# A nanobody against a DUF192 domain-containing protein

The target is a DUF192 domain-containing protein from Bacillota.

Target sequence: MKKVKVYNASKNRIILGEAEIADTFFTRFRGLLGRKGLAADAGLIINPCNSVHMIGMRFPIDVIFVNRDNRICHIQHSMRKMSVSPVVRGARFVIEAPEGISKRLNIEMGDEIKIMIME

Starting nanobody, numbered sequentially along the chain: QVQLVESGGGLVQAGGSLRLSCAASGSISSNYDMGWYRQAPGKQRELVATIFSGGTAFYADSVKGRFTISRDNAKNTVYLQMNSLKPEDTAVYYCRHWVITDEDILSYWGQGTQVTVSS

Predicted starting complex, target first:
């Protein structure tokens, strides 16, 4: 998977420095399954995606939904194991991020999200 | 397909300035983002600056205040103005153009232009 940085342009802040992007059928399907956790600046971008389930997940996460205008359109805080998010009809992709990051980094609805490709 | 042509590299004394250009041609989306990267001998390629489709810019800490990235959408050209150059800025500079689609990330590299800063 490609390594990327996730930048919150509204807050002028990198929120994930070591994220990965899942843009194939296999990588989107696997997601974070089998992992024991996420490092503080790690995460997974699933593109395309407008709904997330936690079935088979081993740890909680924050899920940030981003629309085609690159604006956050929904935030699911601390998604627990075995839960399912709503279908977010306007979302183009999701960011699966460490639990609590949205509050720690003041990530808010309407914030503009940009992705910078590292390699 | 997108082709990228870098220009403006060369030899300059420390404290000097250079302006790099990256002209894109081919099938150019209106939503493209663009980054400048550099690779010094024996080092990994690193992100220097990014200009997003909306005009917002990001800079690596090592170049903040010295480098300015800008874009001319009418010419599909991105510039990197490099001021107060130091010997550690010596590298091959690459531009990278990308667009995130519903199915994939489409990205293209230029061939690189050498920047050499003498003491």
């Amino acid at each position: 998977m490609k390594k990327v940085k996730v930048y919150n342009a509204s807050k002028n802040r990198i929120i994930l420095g070591e994220a990965e992007i899942a843009d194939t059928f296999f990588t989107r399907f696997r997601g974070l399954l089998g992992r024991k956790g996420l490092a503080a600046d790690a995460g997974l971008i699933i593109n395309p995606c407008n709904s997330v389930h936690m079935i088979g997940m081993r740890f909680p996460i924050d899920v940030i939904f981003v629309n085609r205008d690159n604006r956050i359109c929904h935030i699911q805080h601390s998604m627990r194991k075995m839960s399912v998010s709503p279908v977010v009809r306007g979302a183009r992709f999701v960011i699966e991020a460490p639990e609590g990051i949205s509050k720690r980094l003041n990530i808010e609805m309407g914030d503009e999200i940009k992705i910078m490709i590292m390699e | 397909q997108v082709q990228l042509v870098e220009s403006g590299g060369g030899l300059v004394q420390a404290g000097g300035s250079l302006r790099l250009s990256c002209a894109a041609s081919g099938s150019i989306s209106s939503n493209y983002d663009m980054g400048w990267y550099r690779q010094a001998p024996g080092k990994q390629r690193e992100l220097v600056a990014t200009i997003f489709s909306g005009g917002t810019a990001f800079y690596a800490d090592s170049v903040k205040g010295r480098f300015t990235i800008s874009r001319d959408n009418a010419k599909n050209t991105v510039y990197l103005q490099m001021n107060s150059l130091k010997p550690e800025d010596t590298a091959v500079y690459y531009c990278r153009h990308w667009v995130i689609t519903d199915e994939d990330i489409l990205s293209y590299w230029g061939q690189g232009t050498q920047v050499t800063v003498s003491s």

All structures and binding outcomes here are predicted by computer, not measured.

## CDR3 and the aromatic side of CDR2

The first step is R96G/D104Y, both in the binder's CDR3. Arg96 rests against the target's Ile117, and Asp104 lies near a like charge, the target's Asp23. Predicted binding is about the same, so the starting design remains the parent, the best design so far. Gly96 makes no lasting contact and Tyr104 only grazes Asp23. The framework gains contacts with target Ile117 and Met118, which may offset what is lost.

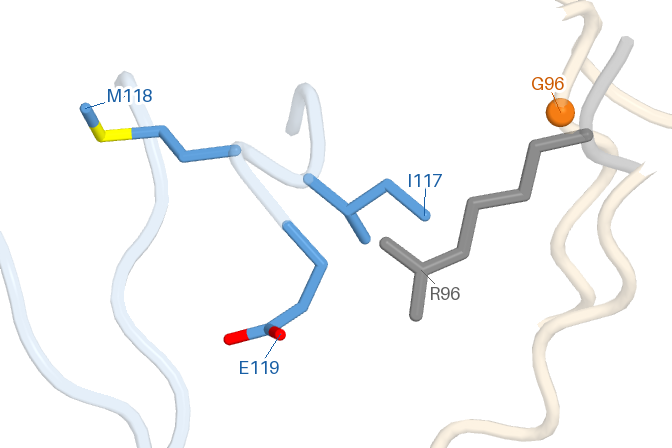
R96G near target Ile117, Met118 and Glu119, with the old side chain gray, the new one orange and target residues blue. In every panel, a dashed line is a polar contact in that particular model; some don't hold up in repeat predictions, and the text doesn't count them.

Next, F58W changes a CDR2 ring that lies against the target's Tyr7, Ile14 and Met116. The modelled interaction gets stronger, and this variant becomes the parent. Trp58 keeps those partners and also reaches target Lys5. Its larger ring probably covers more of this mostly nonpolar patch.

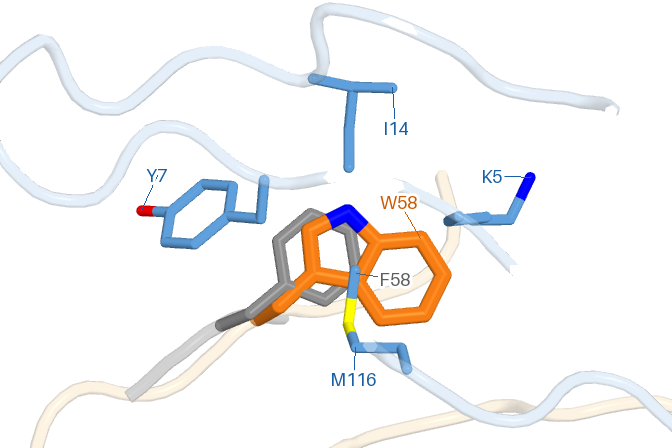
F58W with target Lys5, Tyr7, Ile14 and Met116.

Step 3 combines I100V/D102K/D104Y. In the parent, Ile100 touches target Ile115 and hydrogen-bonds through its backbone to target Arg92. Asp102 forms a salt bridge with target Arg68, and Asp104 sits near Asp23. The variant is predicted to bind far worse and is dropped. Val100 hardly reaches Arg92, Tyr104 makes only glancing contacts, and the binder's Thr101 loses its backbone hydrogen bond to target Asn47. Lys102 puts a positive charge beside Arg68, a plausible cause, though no change is tested alone.

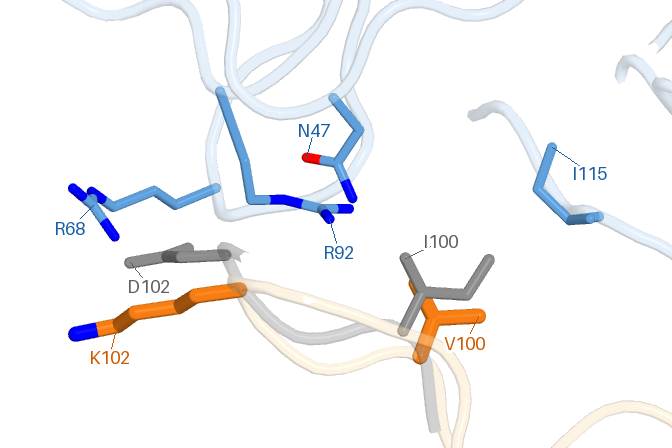
D102K and I100V with target Asn47, Arg68, Arg92 and Ile115.

D104N then swaps the acid near target Asp23 for a neutral amide of similar shape. The prediction is essentially unchanged, and the parent stays. Asn104 just brushes target Asn47. Since removing the like charge brings no gain, that repulsion was probably mild.

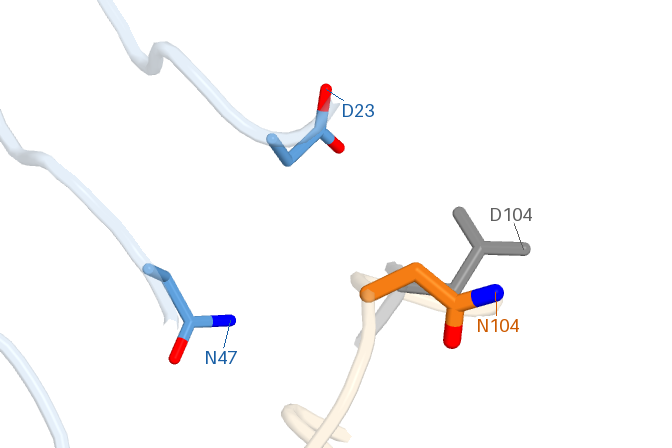
D104N beside target Asp23 and Asn47.

Step 5 is D33V/I100G/E103P. Asp33, in CDR1, grazes target Ile115, while Ile100 contacts both Ile115 and Arg92. Glu103 skims the target's Asp23, Arg28, Asn47 and Pro48. The set is expected to hurt greatly and is discarded. With no reliable bound arrangement, there are no new contacts to read. Glycine removes a nonpolar side chain and proline restricts the backbone, so together they may reshape CDR3.

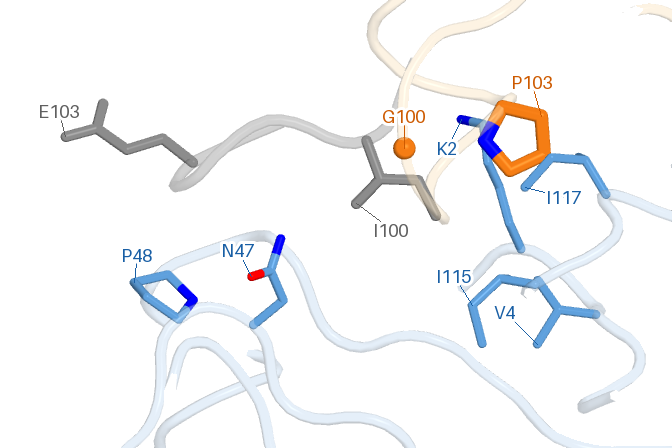
E103P and I100G laid onto the parent's pose, near target Asn47, Pro48, Ile115 and Ile117.

In CDR2, G54S/W58F alters Gly54, which has no stable target contact, and Trp58, which spans target Lys5, Tyr7, Ile14 and Met116. The modelled interaction gets much weaker, so the parent is kept. Phe58 gives up Lys5, and Ser54 sits at the fringe of target Glu112 and Lys114. Undoing the earlier gain likely explains part of the drop. Serine may also disturb a turn that favors glycine, but its role is not isolated.

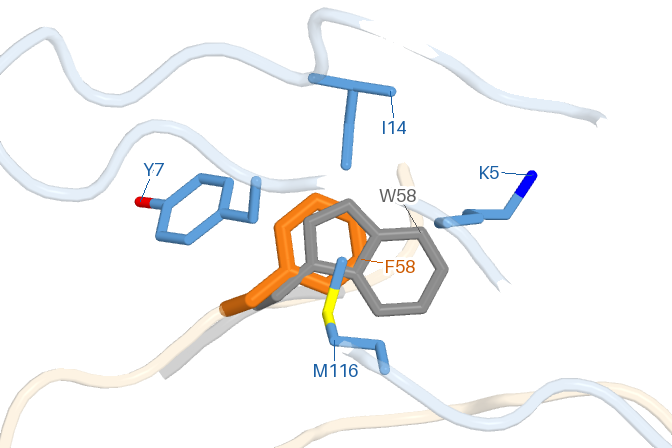
W58F with target Lys5, Tyr7, Ile14 and Met116.

## Around the target's Ile115 to Ile117 strand

W98F changes a CDR3 tryptophan that hydrogen-bonds to the backbone of target Ile115 and leans on Met116 and Ile117. This variant is predicted to bind worse and is not kept. Phe98 touches Ile115 and Ile117, but it lacks the ring NH that lets tryptophan donate a hydrogen bond. That loss, with the loss of Met116, seems to outweigh new polar contacts from binder Asp33 and Ser53 to target Lys114.

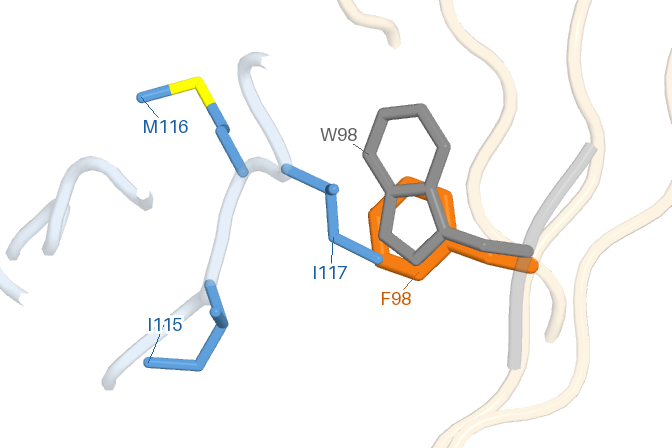
W98F against target Ile115, Met116 and Ile117.

Step 8, I105R, replaces an isoleucine nestled against the target's Lys2, Ile21 and Ile117. The change is expected to hurt badly, and the parent stands. The complex can no longer be modelled with confidence. A long, positive side chain is probably a poor fit between two isoleucines and next to a lysine.

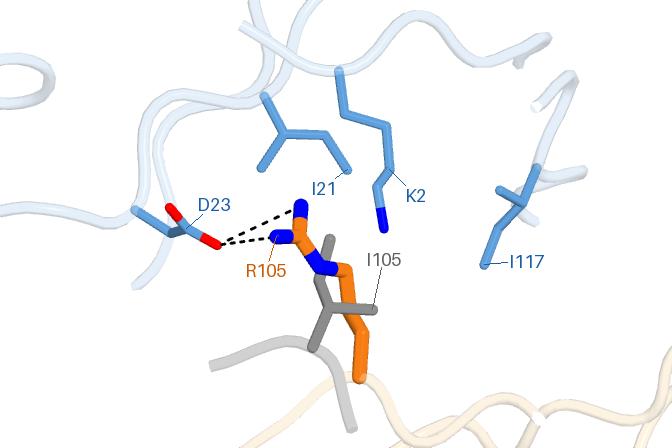
I105R near target Lys2, Ile21, Asp23 and Ile117.

T50N/F52R/W58I changes the CDR2 residues around target Met116. All three touch it; Phe52 also meets target Tyr7 and Lys114, and Trp58 meets Lys5, Tyr7 and Ile14. Predicted binding is far worse, with no dependable placement of the binder, and the variant is dropped. Removing both rings likely strips the cover from this patch, and Arg52 would bring a positive charge toward Lys114.

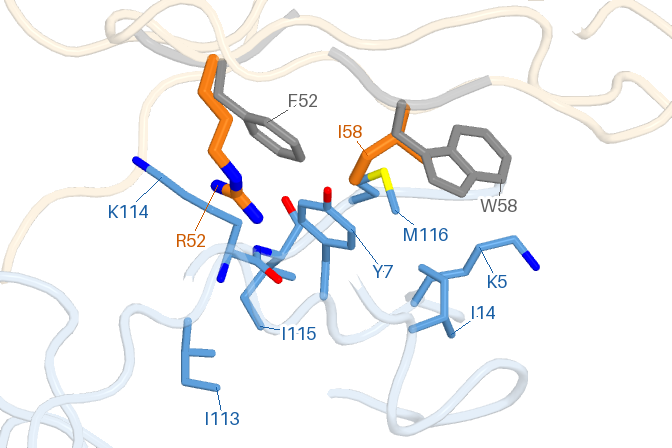
F52R and W58I laid onto the parent's pose, near target Tyr7, Ile14, Lys114 and Met116.

Step 10 makes the single change R96V, where the binder's arginine rests on target Ile117. The modelled interaction weakens sharply, and the parent is retained. No trustworthy complex emerges, so contacts cannot explain the result. Glycine was tolerated here in step 1, which suggests that valine's branching next to the backbone is the trouble, more than the loss of arginine.

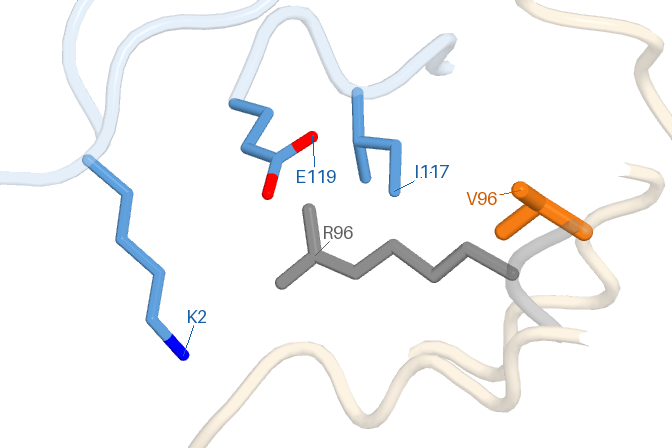
R96V near target Lys2, Ile117 and Glu119.

R96A/I100L follows, altering the same arginine on Ile117 and the isoleucine that contacts target Ile115 and Arg92. The pair is predicted to bind better and becomes the parent. Ala96 only brushes Ile117. Leu100 keeps the backbone hydrogen bond to Arg92 and now lies against target Asn47, Arg92 and Phe93. Binder Asp104 gains a salt bridge and Ile105 a backbone hydrogen bond, both to target Lys2, while Ser53 bonds to target Lys114. Leucine's shape may suit this surface and alanine may let the loop settle, but their contributions cannot be separated.

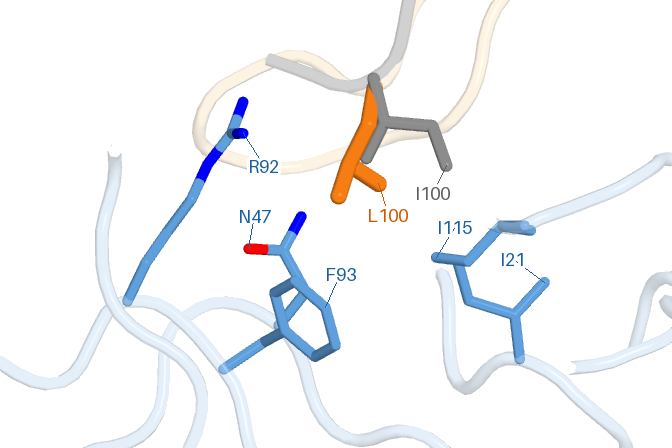
I100L with target Ile21, Asn47, Arg92, Phe93 and Ile115.

## The rim of the interface and the loop contacts

L106D changes a CDR3 residue with no persistent target contact. It is expected to make little difference, and the parent stays. Asp106 finds no partner either, which probably explains why such a large change in chemistry is tolerated.

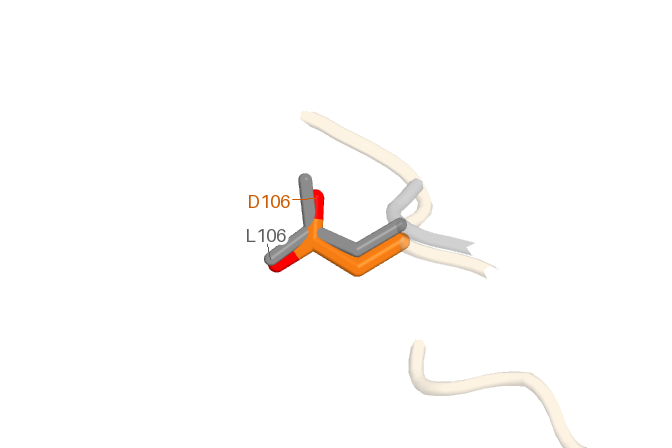
L106D, with no target residue close enough to be drawn.

In CDR2, A57F enlarges a residue that only skims target Tyr7. The modelled interaction holds about level, so the change is not carried forward. Phe57 still only skims Tyr7, suggesting that its ring adds little buried surface.

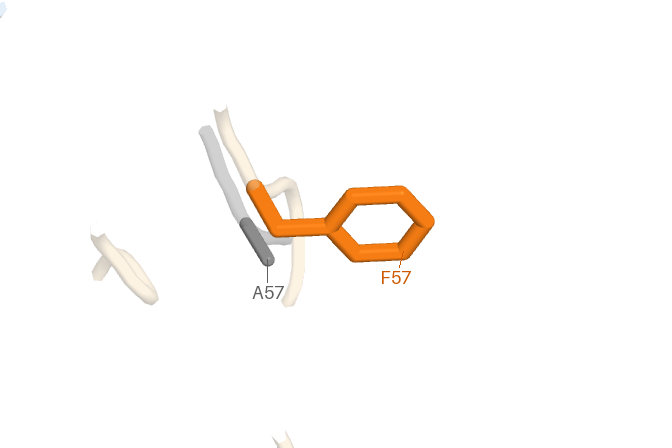
A57F, with no target residue near enough to appear.

Step 14 is A57T/W58M/A96Y. Ala57 grazes target Tyr7, Trp58 covers Lys5, Tyr7, Ile14 and Met116, and Ala96 grazes Ile117. The variant is predicted to bind much worse and is set aside. Its bound arrangement is too uncertain to interpret. Flexible methionine may be a poor substitute for the flat ring at 58, and tyrosine may crowd position 96.

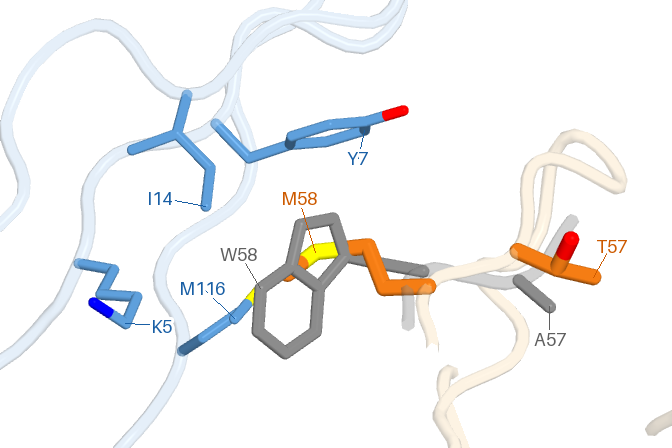
W58M and A57T near target Lys5, Tyr7, Ile14 and Met116.

F52E/W58F/W98F changes the aromatic residues that share target Met116. Phe52 also touches target Tyr7 and Lys114, Trp58 extends to Lys5, and Trp98 bonds to the Ile115 backbone. Together they are expected to hurt severely, and the parent is unchanged. No credible complex forms in the model. Phenylalanine already fared worse than tryptophan at both 58 and 98, and Glu52 would put a charge against nonpolar surface.

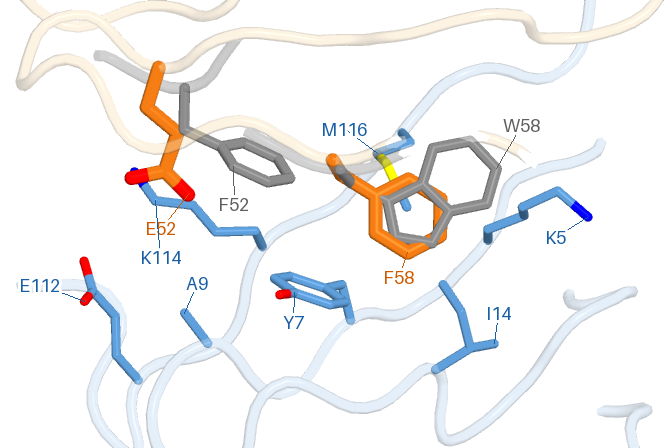
W58F and F52E laid onto the parent's pose, near target Tyr7, Ile14, Lys114 and Met116.

Step 16 brings L100T/D104R/I105Y. Leu100 lies against target Asn47, Arg92 and Phe93. Asp104 pairs with target Lys2 and sits near Asp23, and Ile105 contacts Lys2, Ile21 and Ile117. The modelled interaction gets far weaker, so the variant is dropped. Thr100 scarcely meets Arg92, and Arg104 loses the salt bridge while only grazing Asp23. Tyr105 keeps Ile21 and the backbone bond to Lys2, but trades Ile117 for Asn47 and Ile115. Binder Thr101 again loses its bond to Asn47, so the loop probably sits less snugly.

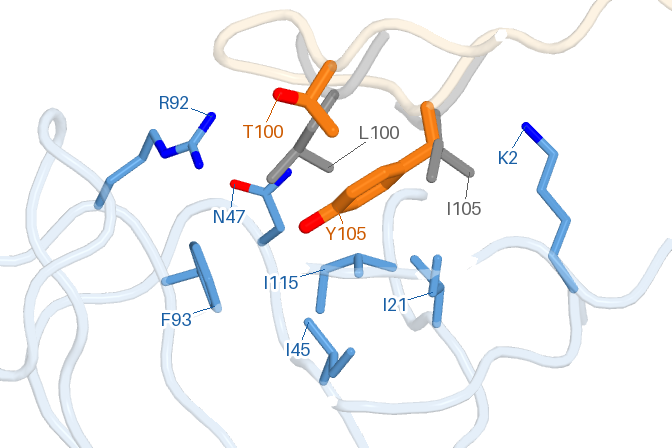
I105Y and L100T with target Lys2, Ile21, Asn47, Arg92, Phe93 and Ile115.

Step 17 is M34V/A57T/D104G. Met34, in CDR1, has no regular target contact, Ala57 skims target Tyr7, and Asp104 lies between its partner Lys2 and the like-charged Asp23. This variant is predicted to bind better and becomes the parent. Val34 and Thr57 add no contacts, and Gly104 only brushes Asp23 and Asn47. Binder Asp102 gains a salt bridge with target Arg92, although the polar links to Lys2 and Ser53's bond to Lys114 disappear. Glycine may let CDR3 adjust, but no single change can be credited.

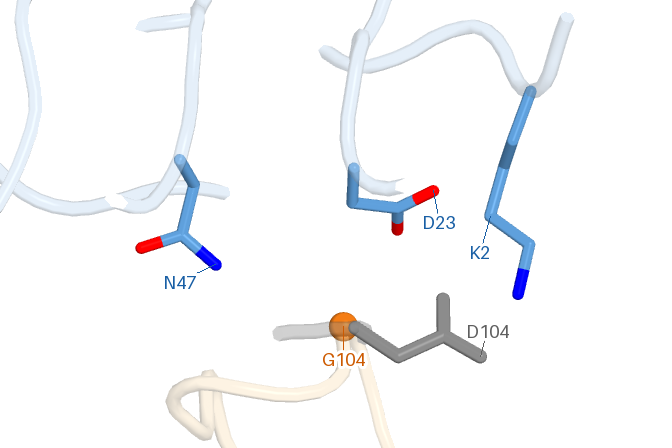
D104G near target Lys2, Asp23 and Asn47.

## The whole interface

The best design is the step 17 variant, M34V/A57T/F58W/R96A/I100L/D104G relative to the start. It is predicted to bind far better than the starting nanobody, and its interface is modelled with confidence.

Final sequence: QVQLVESGGGLVQAGGSLRLSCAASGSISSNYDVGWYRQAPGKQRELVATIFSGGTTWYADSVKGRFTISRDNAKNTVYLQMNSLKPEDTAVYYCAHWVLTDEGILSYWGQGTQVTVSS

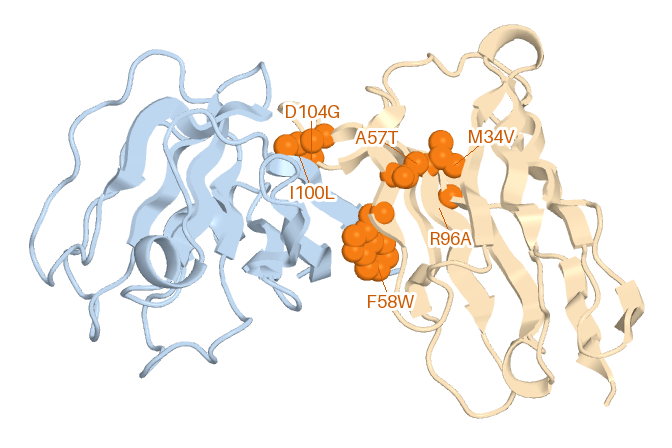
The final complex, with the target pale blue, the binder pale orange and side chains that differ from the start as orange spheres.

The predictions favor a binder that covers the target's strand from Lys114 to Ile117 with aromatic and other nonpolar side chains. Binder Phe52 and Trp58 lie over target Tyr7 and Met116, with Trp58 also on Ile14 and with Leu47 and Thr50 adding cover on Met116. Trp98 and framework Tyr37 combine ring contacts with hydrogen bonds to the strand's backbone, and Trp109 also rests on Ile117.

In CDR3, the predictions favor leucine at 100 against target Asn47, Arg92 and Phe93, and isoleucine at 105 against Ile21 and Ile117. Thr101 supplies a backbone hydrogen bond to Asn47. Acids suit the nearby positive charges, with binder Asp102 pairing with target Arg68 and Arg92, and Asp33 with Lys114. Small residues are accepted at 96 and 104, while 57 and 106 appear permissive.

The models argue against smaller side chains at 58 or 98, valine at 96 and arginine at 105. On the weaker evidence of combined changes, they also disfavor a charge at 52, lysine at 102, shorter side chains at 100, serine at 54 and tyrosine at 96.